A binder for this site on 30S ribosomal protein S1, from an unclassified Bacteroidota organism, faces a mixed chemical problem. It must cover exposed aromatic rings while accommodating the charged and polar side chains around them. The starting design is a 77-residue minibinder with three helices. All structures and binding outcomes here come from computer modelling, not from laboratory measurement.

Target sequence: MSKLTDAQKRYIEKLQPGQRATGVVKSFQDFGAFVSIGLISGLLHNKNIRWGRVEHPEHHLRLGQKIEIIILEVDKQNHRVSFGLKQLHQDPWEKFSLRHNSGDIISGTVLFKKPFGLIIQIVSGIEALLHVSELPEYNQSPNAIDHYHVDETYELKILELDKESKKLKVGFS

Starting binder: MTLEELRELFIEADDFVSDDGSEEARAELREIYERYVGPADRGRPELIDEGIEALEEYMERGRERYRRALDAWFNNN

Each round makes a replacement in the binder and compares the result with the parent, the best design up to that point.

## Round 1: F10M

What happens when methionine takes the place of Phe10 in helix 1?

Prediction: The design ranks better, and F10M is carried forward. Both side chains pack against the target's Phe116, so flexible methionine may simply fit there more easily than a rigid ring. The other shifts do not explain the gain: binder Ser18 loses its hydrogen bond to target Arg53, and binder Asp14 approaches the like-charged target Glu55.

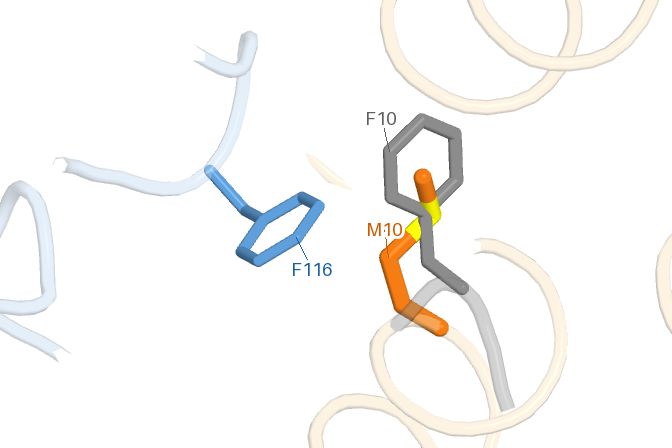
F10M beside target Phe116, with the old side chain in gray, the new one in orange and target residues in blue. Dashes in these pictures mark polar contacts in a single prediction; the text follows the consensus of the predictions, so the two can differ.

## Round 2: F74H

How does a more polar ring fare at position 74 in helix 3?

Prediction: Binding is expected to stay about the same, so Phe74 remains. Phenylalanine lies against target Phe34 and Arg80, whereas histidine keeps only Arg80. This position's contact with Phe34 appears dispensable.

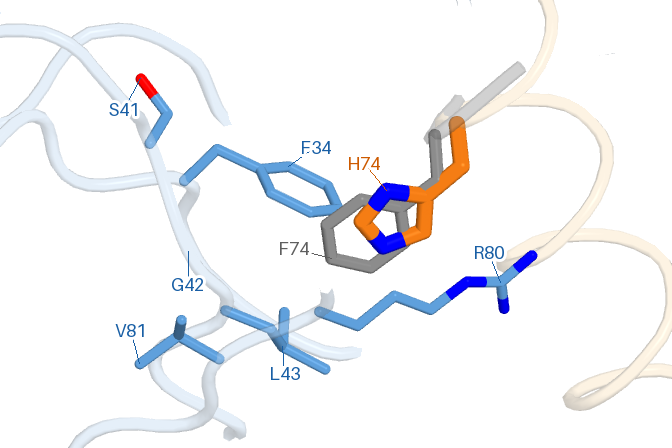
F74H with target residues including Phe34, Leu43 and Arg80.

## Round 3: D14Y

What follows from exchanging Asp14 in helix 1 for tyrosine?

Prediction: The replacement is expected to hurt and is dropped. Aspartate forms salt bridges with target Arg53 and Lys114. Tyrosine still packs against target Lys114 and Phe116, hydrogen-bonds to the lysine and removes the like-charge pairing with target Glu55. Being neutral, however, it cannot keep the salt bridges, which probably matter more.

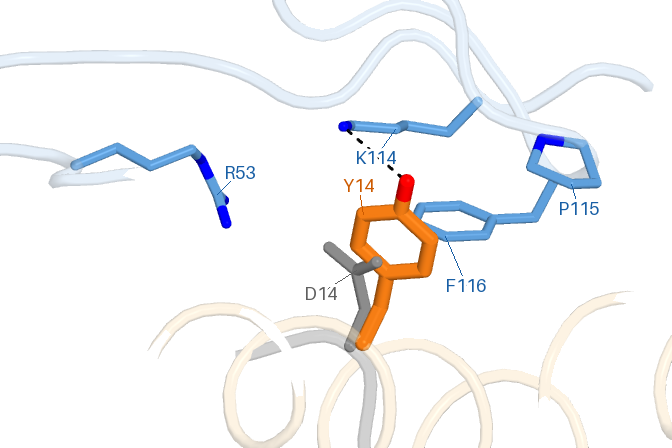
D14Y among target Arg53, Lys114, Pro115 and Phe116.

## Round 4: N76D

Does a negative charge near the end of helix 3 make a difference?

Prediction: The ranking hardly moves, and the parent stands. Asparagine and aspartate both only graze target Lys3. Although the charges are now complementary, no salt bridge forms.

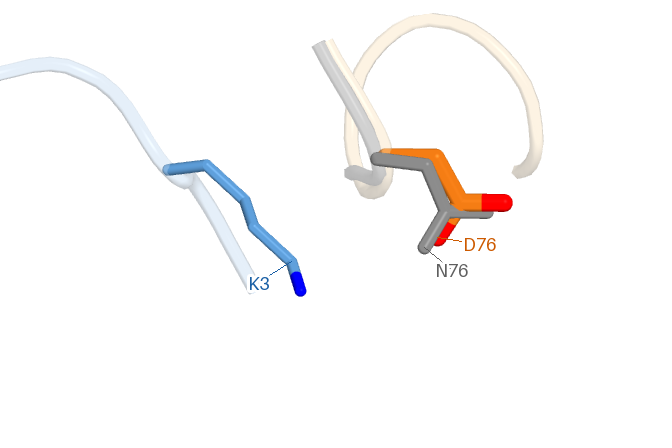
N76D near target Lys3.

## Round 5: N75S

What does shortening the neighboring Asn75 to serine do?

Prediction: Predicted affinity is essentially unchanged, so Asn75 stays. It brushes the target's Met1, Ser2, Lys3 and Arg80, while serine brushes only Lys3. Such glancing contacts seem to contribute little.

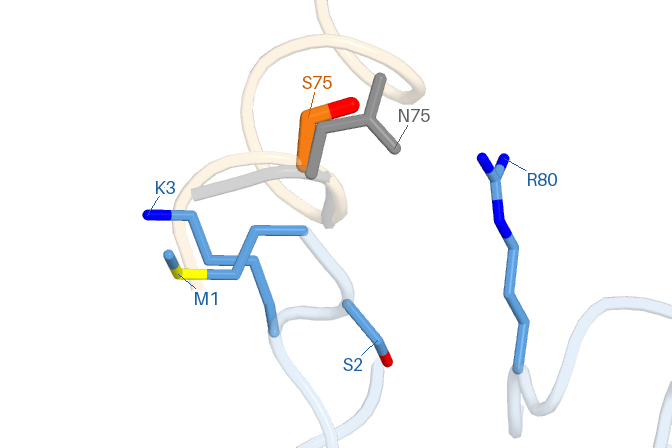
N75S near target Met1, Ser2, Lys3 and Arg80.

## Round 6: R7S

How does the design respond to serine in place of Arg7 in helix 1?

Prediction: It comes out behind, and Arg7 is retained. The long arginine rests against target His131, and serine trades that packing for a hydrogen bond to the same residue. Binder Glu4 also loses a salt bridge to target Lys169, and binder Asp41 a backbone hydrogen bond to target Tyr138. Arginine's bulk may help seat this whole region.

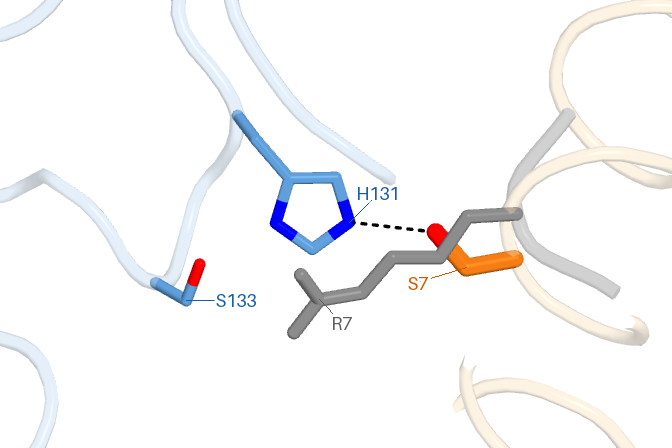
R7S beside target His131 and Ser133.

## Round 7: R30Q

What if Arg30 in helix 2 becomes a neutral glutamine?

Prediction: The design ranks level with the parent, which is kept. Glutamine settles against target Pro115, which arginine only skims, and binder Ser18 regains its hydrogen bond to target Arg53. These additions bring no evident net benefit.

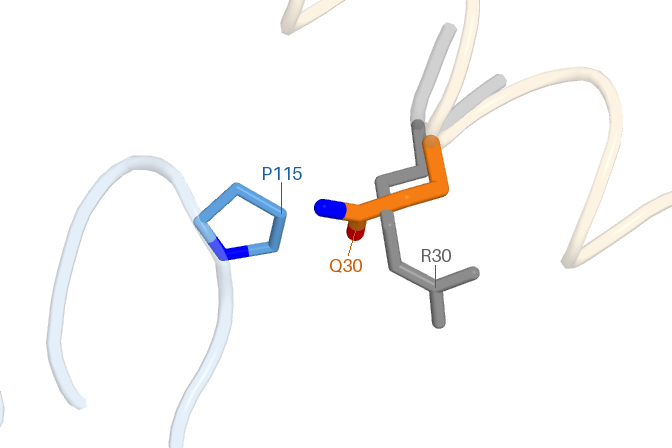
R30Q next to target Pro115.

## Round 8: W73L

How does leucine compare with Trp73 in helix 3?

Prediction: The two come out about even, and Trp73 stays. Tryptophan covers target Phe34 and Ser41, while leucine meets target Gln29, Phe31 and Phe34. Binder Leu70 loses contact with Phe34, but binder Asn77 gains it, and binder Phe74 reaches target Leu43. The patch seems to accept more than one packing arrangement.

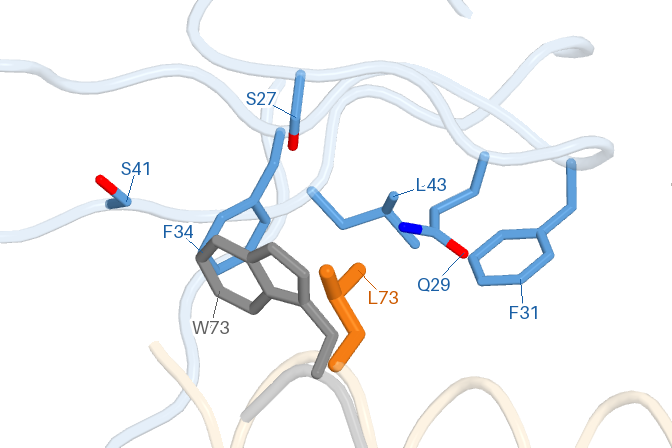
W73L with target residues including Gln29, Phe31, Phe34 and Ser41.

## Round 9: D20L

What is the effect of hydrophobic leucine in place of Asp20 in helix 1?

Prediction: No real change in binding is expected, and the replacement is set aside. Leucine, like aspartate, makes only marginal contact with target Asp30 and Phe31, so its nonpolar surface finds little to cover.

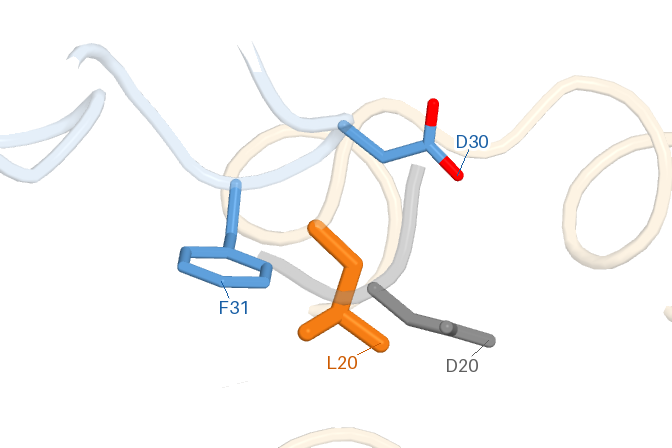
D20L near target Asp30 and Phe31.

## Round 10: D20N

What does asparagine do at the same position?

Prediction: Predicted affinity increases, and D20N joins F10M in the parent. Where aspartate only skirts target Asp30 and Phe31, asparagine hydrogen-bonds to target His45. The backbone of binder Asp19 now bonds to target Asn46, while binder Ser18 packs against target Glu55 and recovers its bond to target Arg53. Leucine also removed the charge, without benefit, so the amide's hydrogen bonding is the likelier explanation.

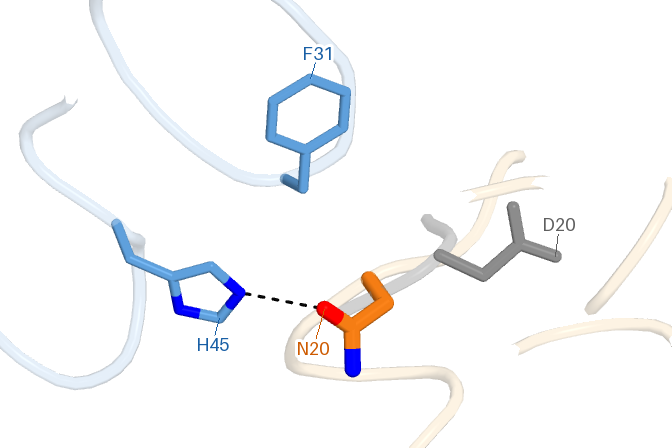
D20N with target Phe31 and His45.

## Round 11: E31R

Does reversing the charge at position 31 in helix 2 matter?

Prediction: The ranking is much the same, so the binder keeps Glu31. Neither side chain makes lasting contact with the target, which probably leaves the charge little to act on.

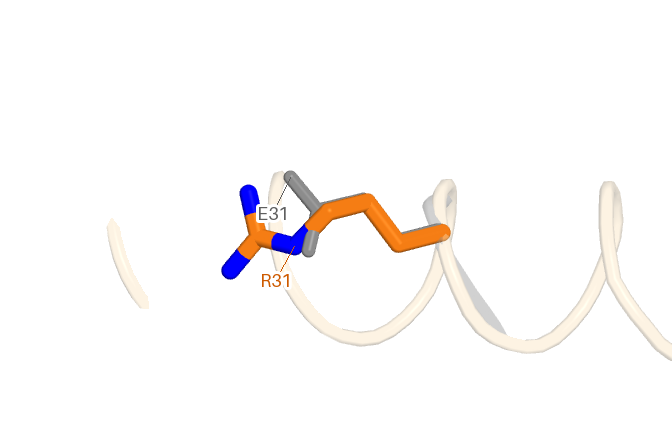
E31R, with no target residue close enough to be drawn.

## Round 12: E64Q

What comes of neutralizing Glu64 in helix 3?

Prediction: This is expected neither to help nor to hurt, and the parent is unchanged. Glutamate has no stable partner on the target, and the similarly shaped glutamine finds none either.

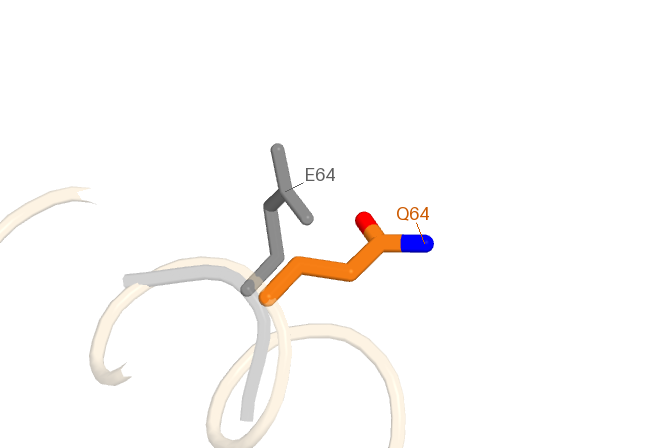
E64Q, with no target residue near enough to be shown.

## Round 13: E23M

How does methionine fare in place of Glu23 in helix 2?

Prediction: Modelled binding holds steady, and Glu23 remains. Either residue just reaches target His56. Binder Asp19 gains packing against target His45, with no apparent payoff.

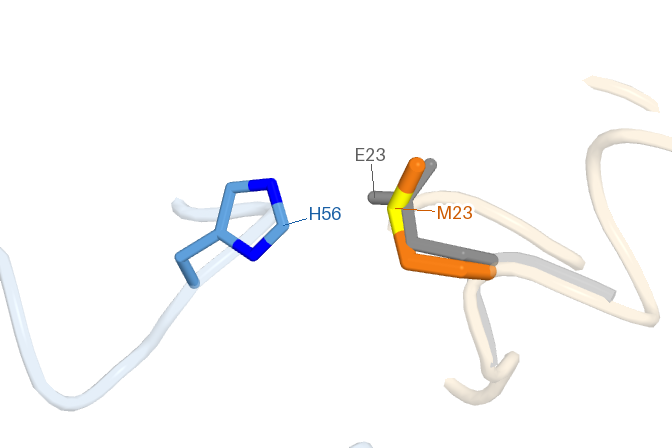
E23M near target His56.

## Round 14: I11V

What happens when Ile11 in helix 1 is trimmed to valine?

Prediction: The variant roughly ties with the parent and is not adopted. Isoleucine spans target Phe116 and Leu129, while the shorter valine reaches only Phe116. Contact with the ring appears to be enough here.

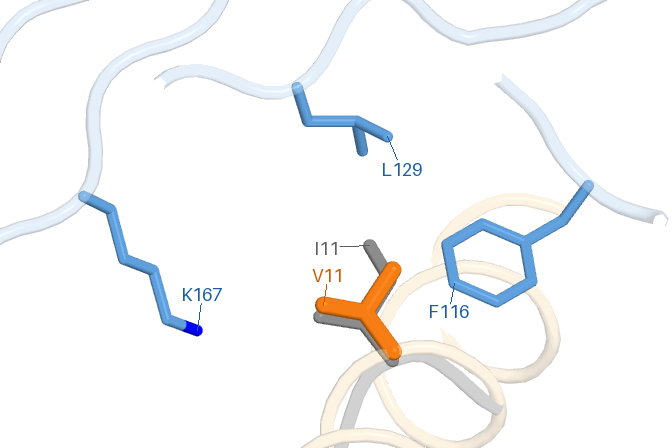
I11V with target Phe116, Leu129 and Lys167.

## Round 15: M10Q

How does polar glutamine compare with Met10 in helix 1?

Prediction: It ranks about the same, so Met10 stays. Both pack against target Phe116. Together with round 1, this suggests that a flexible, unbranched shape matters more here than hydrophobicity.

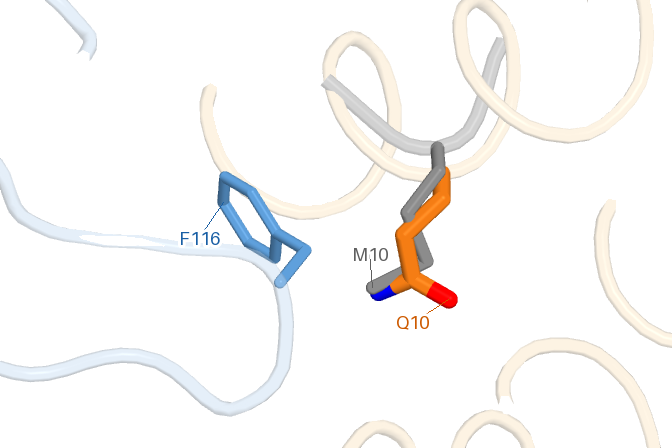
M10Q beside target Phe116.

## What this target asks of a binder

The best design is F10M/D20N. It ranks far better than the starting binder, and its interface is predicted with confidence.

Final binder: MTLEELRELMIEADDFVSDNGSEEARAELREIYERYVGPADRGRPELIDEGIEALEEYMERGRERYRRALDAWFNNN

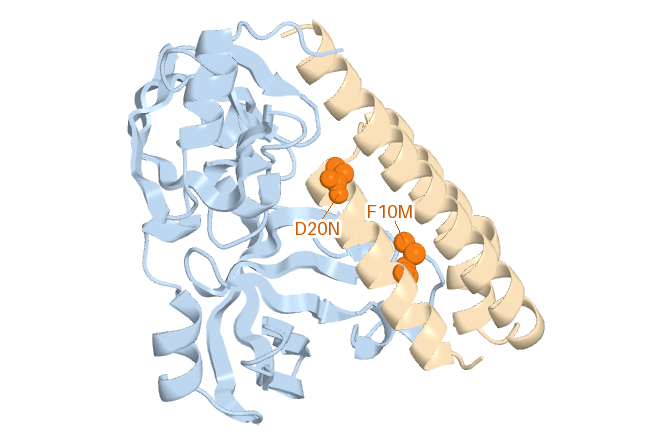
The final complex, with the target in pale blue, the binder in pale orange and the side chains that differ from the start as orange spheres.

The predictions favor covering both of the target's aromatic patches. Around target Phe116, the binder places a flexible side chain at position 10, a branched aliphatic one at 11 and Tyr33, which also hydrogen-bonds to the backbone of target Pro115. Over target Phe31 and Phe34 lie binder Tyr66, Ala69, Leu70, Trp73 and Phe74. Leucine at 73 and histidine at 74 are each tolerated.

Among the polar positions, the predictions favor a long arginine at binder position 7 against target His131, an acid at 14 between target Arg53 and Lys114, and a neutral amide at 20 to bond with target His45. Binder Glu8, Asp15, Arg26 and Asp71 also pair with target Lys169, Arg53, Glu55 and Arg80, respectively, although no round tests them.

The changes to avoid, judging by the predictions, are trading Asp14's salt bridges for an aromatic ring, shrinking Arg7 to serine and restoring phenylalanine at position 10. The replacements tried at the binder's peripheral positions 23, 31, 64, 75 and 76 offer no expected gain.